Side-chain replacements in a minibinder against a Tritonibacter mobilis protein

The target is a heavy metal-binding domain-containing protein from Tritonibacter mobilis. Its site combines a helical stretch, bearing both hydrophobic and charged side chains, with neighbouring strands and loops.

Target sequence: MDVFTTETLPAGWRVAEVGSMITNRRSIQISQKGLLQSIVDRNRNEDQEAYDGFVAHAQNVRCPSGQMANAVIGTRISTSTAQFSEGTMLIVTYYGTAVRIEPQNV

The starting binder, with 75 residues and three helices: SDPDLDIVVKEFEKIAKAAMKEGDDGKKKIAAAIKEIKKHIKELEKENPRGNNIAARRQLQIFRRVLAVLEELLQ

Predicted structure:
Amino acid sequence: MDVFTTETLPAGWRVAEVGSMITNRRSIQISQKGLLQSIVDRNRNEDQEAYDGFVAHAQNVRCPSGQMANAVIGTRISTSTAQFSEGTMLIVTYYGTAVRIEPQNV
Amino acid sequence: SDPDLDIVVKEFEKIAKAAMKEGDDGKKKIAAAIKEIKKHIKELEKENPRGNNIAARRQLQIFRRVLAVLEELLQ
């Protein structure tokens, strides 16, 4: 699964078909009670899981031909905060468009 | 600058400043966090040598900025 932040592809590749838009979201609790090093580790782990879930979702997108998506284009990451009684929650969301890409012939 | 990254870095800065109020115990926590962040930076650089993994790139940007904040607090 190739993941691109742009809607354009490297030379020699084209979008053959579009599957669907995909999203994946995770909440990361930033607690005042935790050790800073543990919060650092949690942030990395939860962000990695948000990305891994996003890729897994994209891999399950079926395009109109019946073939599976093999790339994501236009990928963005959004972060927001929410307050709760124990502190702050970071909400990380990955968005993109799952597509099938193929080599472009001359 | 990326405003999404500013949000995350600010939250880490708040926690670090609160730890500094604990005196020497707080400084030890920040030193441990610096060590852990440096480890993560090295691992992320190895995992993303081409720079094309957007999650690894995002985490590198966050950790490099948080590292600078923590090192300044311990000056």
């Amino acid at each position: 699964m190739d993941v691109f932040t742009t809607e354009t592809l490297p030379a020699g590749w084209r979008v053959a078909e579009v599957g669907s838009m995909i999203t994946n979201r995770r909440s990361i609790q930033i607690s005042q009670k935790g050790l800073l090093q543990s919060i650092v580790d949690r942030n990395r782990n939860e962000d990695q899981e948000a990305y891994d879930g996003f890729v897994a979702h994209a891999q399950n997108v079926r395009c109109p031909s019946g073939q599976m998506a093999n790339a994501v284009i236009g990928t963005r990451i959004s972060t927001s905060t929410a307050q709760f009684s124990e502190g702050t929650m970071l909400i990380v969301t990955y968005y993109g468009t799952a597509v099938r890409i193929e080599p472009q012939n001359v | 600058s990326d405003p999404d990254l500013d949000i995350v870095v600010k939250e880490f800065e708040k926690i670090a400043k609160a730890a500094m109020k604990e005196g020497d115990d707080g400084k030890k926590k920040i030193a441990a966090a610096i060590k852990e962040i440096k480890k993560h930076i090295k691992e992320l650089e190895k995992e993303n040598p081409r720079g094309n993994n957007i999650a690894a790139r995002r985490q590198l940007q966050i950790f490099r900025r948080v590292l600078a904040v923590l090192e300044e607090l311990l000056q």

Every structure and binding outcome here is a prediction, with no measurement behind it. Each round makes replacements in the running best, which stays the same unless a variant improves on it.

1. Q: Binder F12 rests against target L36, I39, V40 and N43. What is the expected binding outcome of F12V? A: Probably greatly diminished binding. No reliable bound arrangement emerges, perhaps because valine is too small to cover this largely hydrophobic patch.

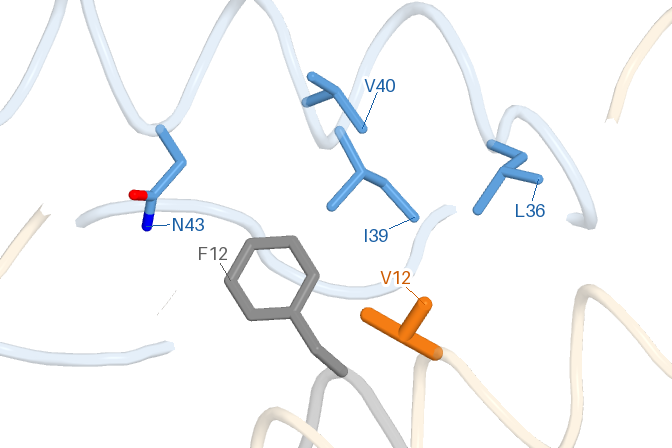
F12V beside target L36, I39, V40 and N43, with the old side chain gray, the new one orange and target residues blue. Dashes in these pictures mark polar contacts in a single prediction; the text follows the consensus of the predictions, so the two can differ.

2. Q: Binder I15 contacts target I30, L36 and I39, while N53 grazes target Y51. Would the I15V, N53R variant be preferred over the running best? A: No, the running best is predicted to bind better. V15 keeps only target L36, and R53 finds no steady partner. Reduced hydrophobic contact may be responsible, though neither replacement is tested alone.

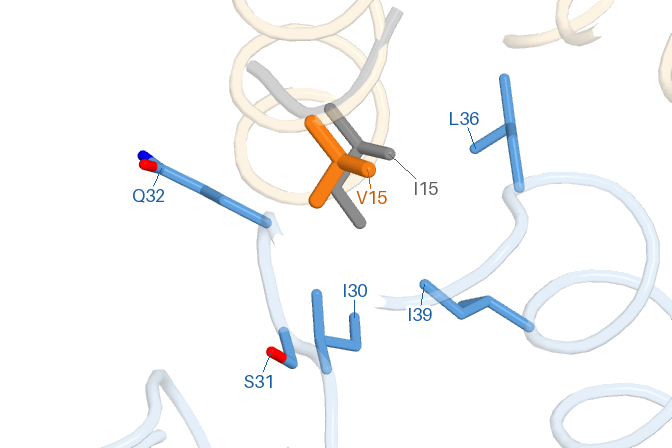
I15V beside target I30, L36 and I39.

3. Q: Binder A16 brushes target L36, and I37 sits against target V40. Does binding survive A16W with I37F intact? A: No, predicted binding weakens sharply. The binder cannot be placed with confidence; two larger rings may overcrowd the interface or the binder's core.

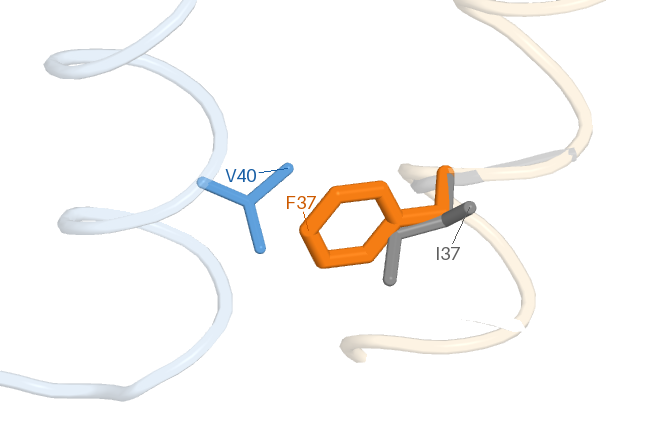
I37F near target V40, laid onto the earlier design's pose.

4. Q: Binder F63 lies against target V40 and R44. Does F63Y sort as a stronger binder, a weaker binder or no change? A: A stronger binder, by prediction, and F63Y is carried forward. Y63 retains the packing and adds hydrogen bonds to target N43 and the backbone of V40 and R44. A ring with a polar group seems to suit this partly polar spot.

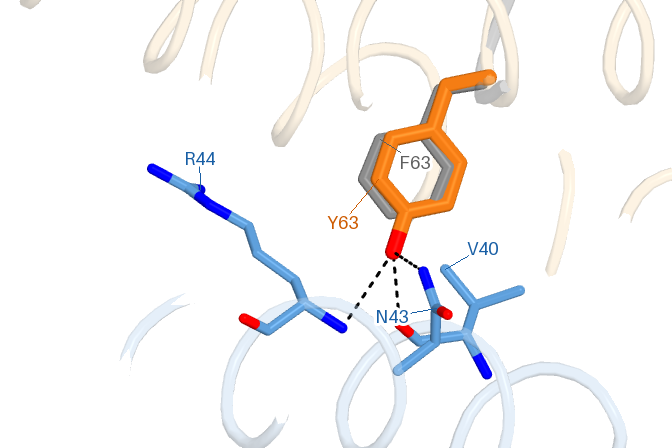
F63Y beside target V40, N43 and R44.

5. Q: Binder E36 touches target Q37 and the like-charged D41, while L70 meets target L36. Is E36R with L70F likely to harm binding? A: No, it is predicted to help, and both are carried forward. R36 forms a salt bridge with target D41, and F70 stays on target L36. Turning repulsion into attraction is a plausible reason, but the larger hydrophobic side chain may also contribute.

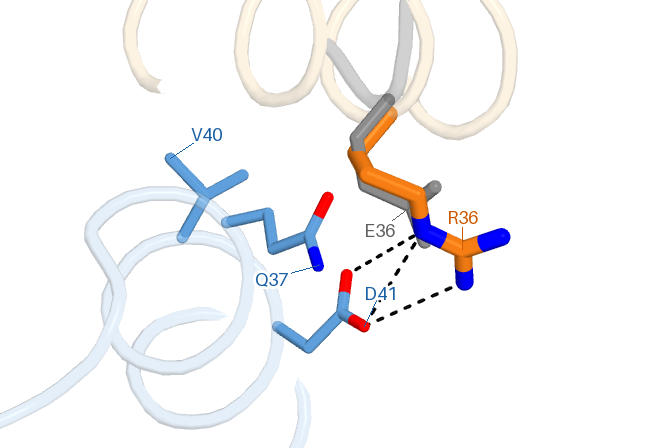
E36R beside target Q37, V40 and D41.

6. Q: Binder F12 covers target I39, V40 and N43, and L44 leans on target R44. What is the expected outcome of F12V with L44I? A: Probably much weaker binding. No dependable pose is found. F12V alone does the same in round 1, so this says little about L44I.

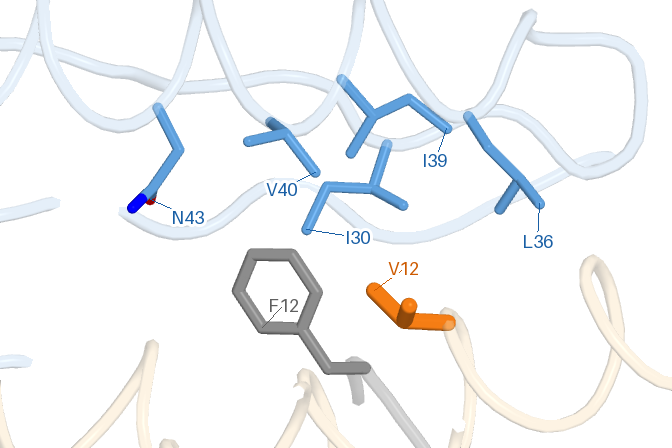
F12V beside target I39, V40 and N43.

7. Q: Binder E11 reaches target T81, T88 and L90, and F12 meets target I39, V40 and N43. Would the E11D, F12M variant be preferred? A: No, the running best is expected to bind far better. The variant's placement is uncertain. Aspartate may fall short of the strands, and flexible methionine may substitute poorly for a flat ring.

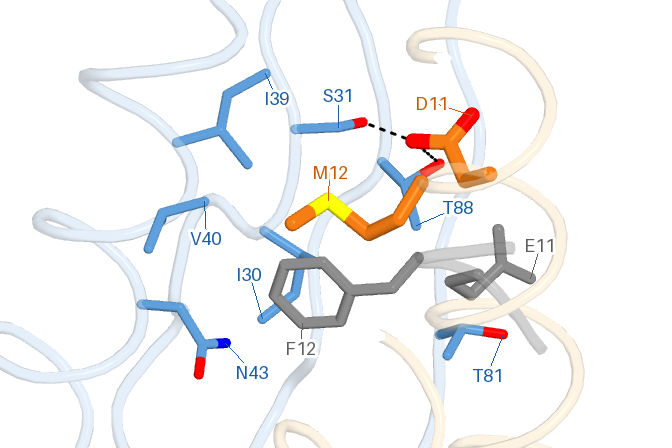
E11D and F12M beside target I39, V40, N43, T81 and T88.

8. Q: Binder Y63 hydrogen-bonds to target V40, N43 and R44, and F70 contacts target L36. Does binding survive Y63F with F70Y intact? A: No, modelled binding weakens greatly. Both rings still pack, but F63 loses the hydrogen bonds, undoing round 4. Placing Y70's hydroxyl near a leucine may add to the cost.

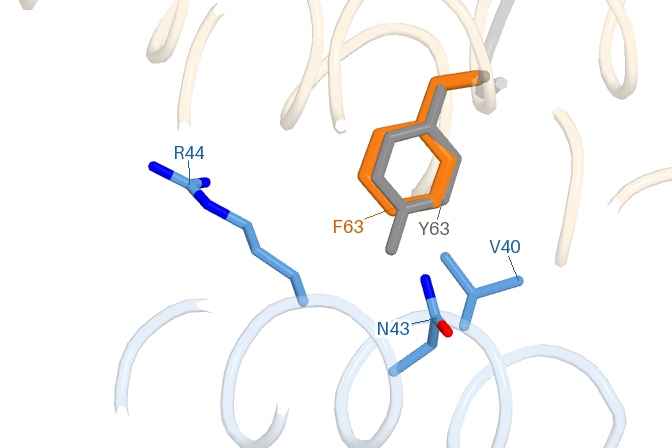
Y63F beside target V40, N43 and R44.

9. Q: Binder H40 hydrogen-bonds to target D41 and R44, while A55 sits against target Y51 and Y94. Where does H40E with A55F belong: stronger, weaker or unchanged? A: Much weaker, by prediction. E40 pairs with target R44 but approaches the like-charged D41, and binder E43 loses its salt bridge to R44. F55 contacts target R44, D47, Q48 and Y51, leaving Y94. Repulsion, excess bulk or both could explain the loss.

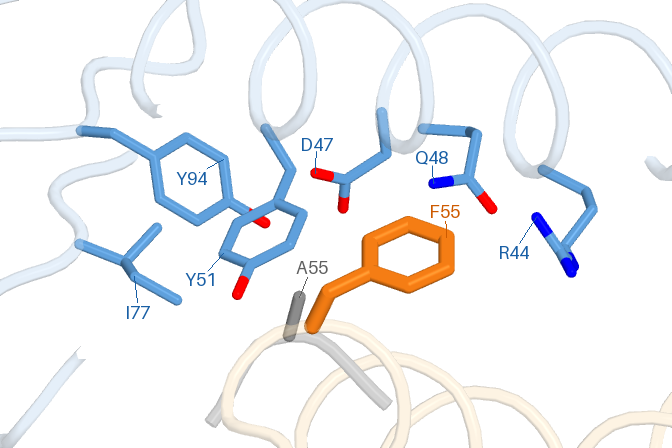
A55F beside target R44, D47, Q48, Y51 and Y94.

10. Q: Binder A33 abuts target L36 and Q37; R58 lies on target I77 and hydrogen-bonds to T79. Is A33E with R58Q likely to be harmful? A: Yes, the predicted harm is large. No trustworthy pose results. Glutamate may force charge into a tight hydrophobic space, while glutamine lacks arginine's reach and charge.

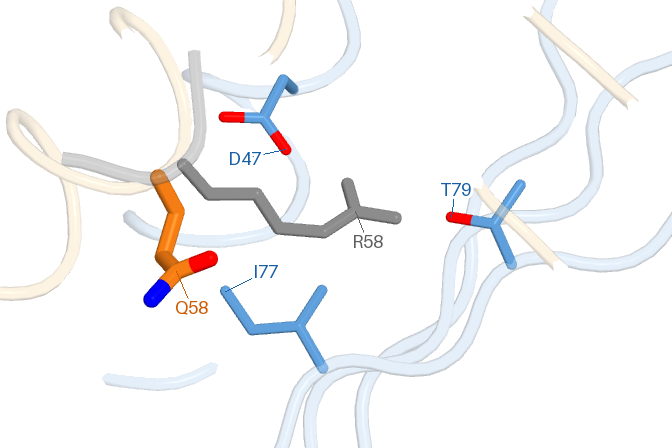
R58Q near target D47, I77 and T79, laid onto the earlier design's pose.

11. Q: Binder K29 skims target L35 and L36, and Y63 hydrogen-bonds to target V40, N43 and R44. What is the expected outcome of K29L with Y63E? A: Probably greatly diminished binding. The complex is too uncertain to show new contacts. Losing the ring at binder position 63 is a reasonable suspect, although K29L cannot be cleared.

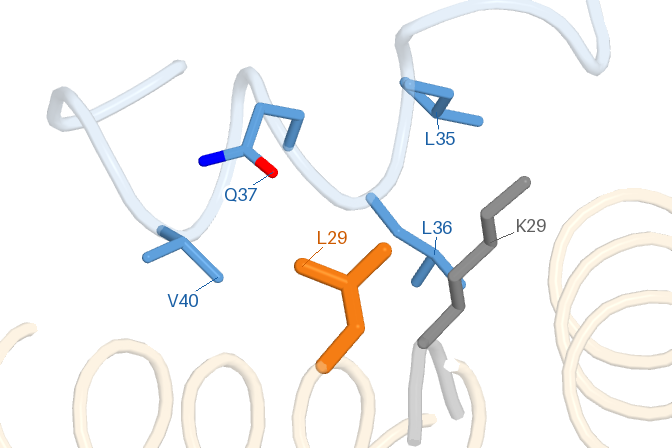
K29L beside target L35, L36, Q37 and V40.

12. Q: Binder I30 lightly touches target L36, and binder F70 packs against that same leucine. Would the I30V, F70L variant be preferred? A: No, the running best is computed to bind better. Both new side chains only graze target L36, and binder helix 1 rearranges its strand contacts. Thinner coverage of the leucine may be the cause.

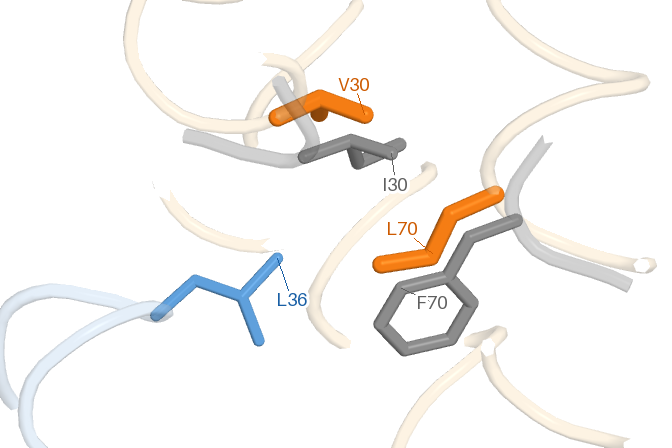
F70L and I30V beside target L36.

13. Q: Binder K29 just reaches target L35 and L36, and A55 meets target Y51 and Y94. Does binding survive K29E with A55P intact? A: Yes, predicted binding improves, and both are carried forward. E29 hydrogen-bonds to the backbone of target L36, P55 keeps target Y51, and binder I54 trades target I77 for V3. The new bond may help, or proline may steady the start of helix 3; their effects are not separated.

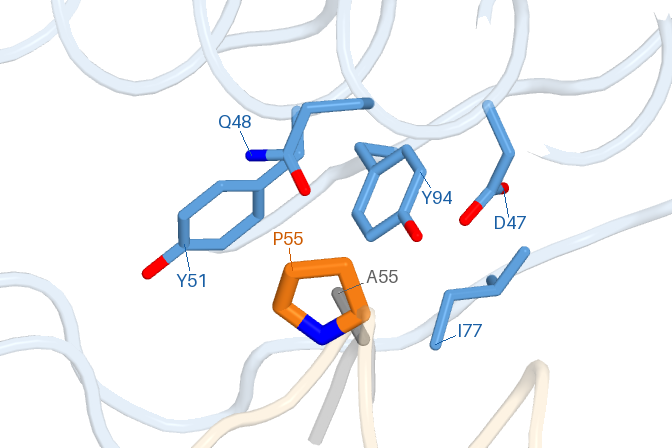
A55P beside target Q48, Y51, I77 and Y94.

14. Q: Binder Y63 packs and hydrogen-bonds in the patch formed by target V40, N43 and R44. Does Y63H sort as stronger, weaker or unchanged? A: About unchanged in the prediction, so Y63 stays. H63 only brushes those residues, and the contacts do not readily explain the tie. Histidine is also a polar ring, which may be enough here.

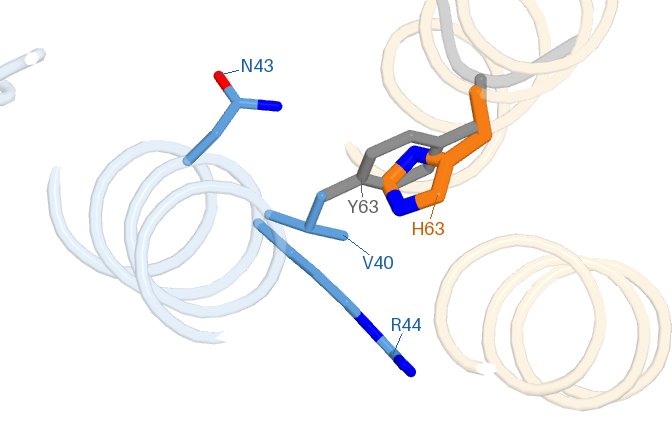
Y63H beside target V40, N43 and R44.

15. Q: Binder E29 bonds to the backbone of target L36, and I54 covers target V3, T5, Y51 and T75. Is E29R with I54L likely to be harmful? A: Yes, predicted binding declines. R29 loses the hydrogen bond, and L54 exchanges target V3 and T75 for I77 and Y94. Either the missing acceptor or the altered branching could matter.

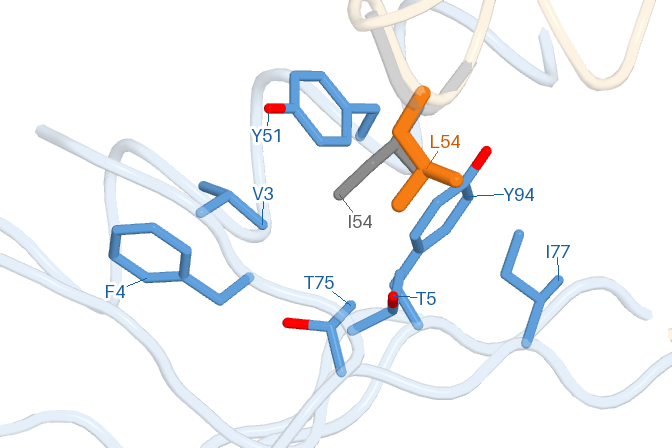
I54L beside target V3, T5, Y51, T75, I77 and Y94.

16. Q: Binder I15 rests on target L36 and I39. What is the expected binding outcome of I15P? A: Probably diminished binding. P15 keeps target L36 but loses I39, as valine does in round 2. Shorter reach may be to blame, and proline may also distort helix 1.

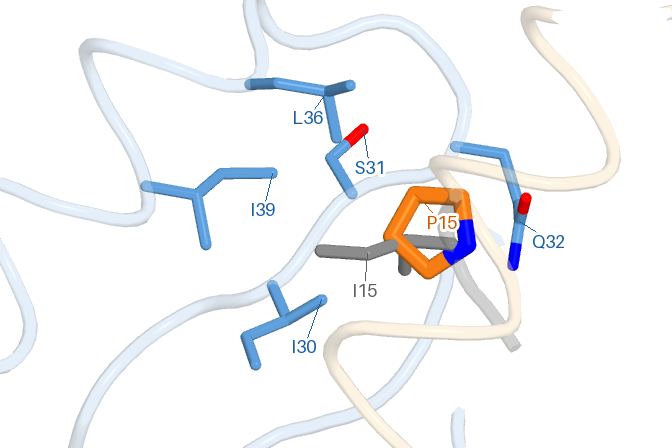
I15P beside target I30, L36 and I39.

17. Q: Binder F12 contacts target I39, V40 and N43; R36 touches target Q37 and forms a salt bridge with D41. Would the F12L, R36Y variant be preferred? A: No, the running best is predicted to bind far better. L12 merely grazes target I39. Y36 lies along target Q37, V40 and D41, with a hydrogen bond in place of the salt bridge. Round 1 points toward the lost F12 ring, though the lost charge may also count.

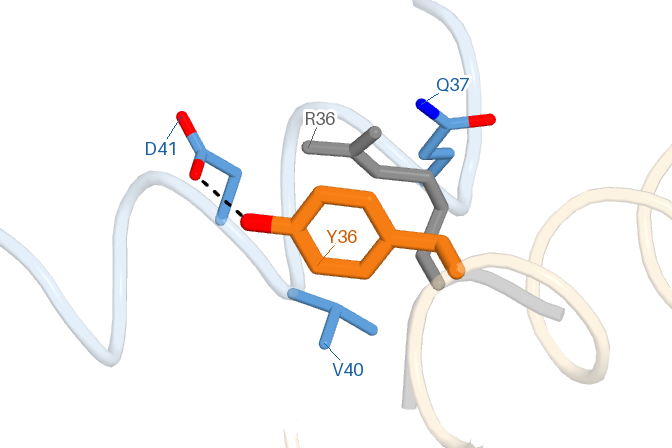
R36Y beside target Q37, V40 and D41.

The overall best is the round 13 design, which carries K29E, E36R, A55P, F63Y and L70F and is predicted to bind far better than the start.

Final sequence: SDPDLDIVVKEFEKIAKAAMKEGDDGKKEIAAAIKRIKKHIKELEKENPRGNNIPARRQLQIYRRVLAVFEELLQ

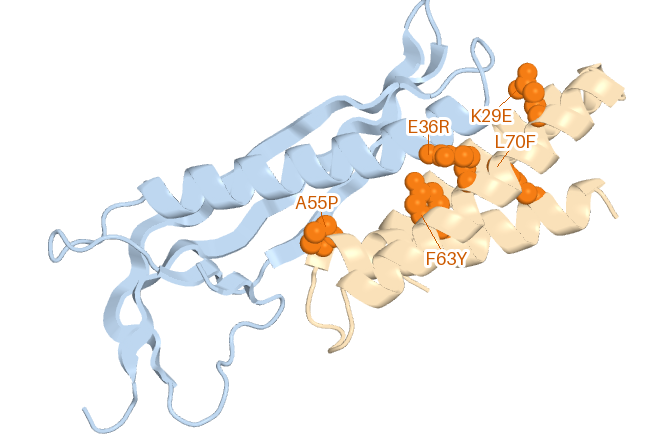
The final complex, with the target pale blue, the binder pale orange and side chains that differ from the start as orange spheres.

The predictions favor generous hydrophobic coverage of target L36, I39 and V40, supplied by binder F12, I15, I37 and F70, with a small A33 alongside. They favor a polar ring at binder position 63, with tyrosine and histidine about equal. Around target D41, R44 and D47, the preferred design offers complementary charges and hydrogen bonds through R36, H40, E43, E47, R58 and Q59. It also has an acceptor, E29, for the backbone of target L36, places I54 and P55 on target Y51, and meets the strands with D4, I7, V8 and E11.

Single replacements support the preferences at binder positions 12, 15 and 63; the others rest on paired replacements or contacts alone. The predictions argue against removing the F12 ring or shortening I15. More tentatively, they disfavor acids beside target D41, glutamate at binder position 33 or 63, and bulky rings at binder positions 16, 37 and 55.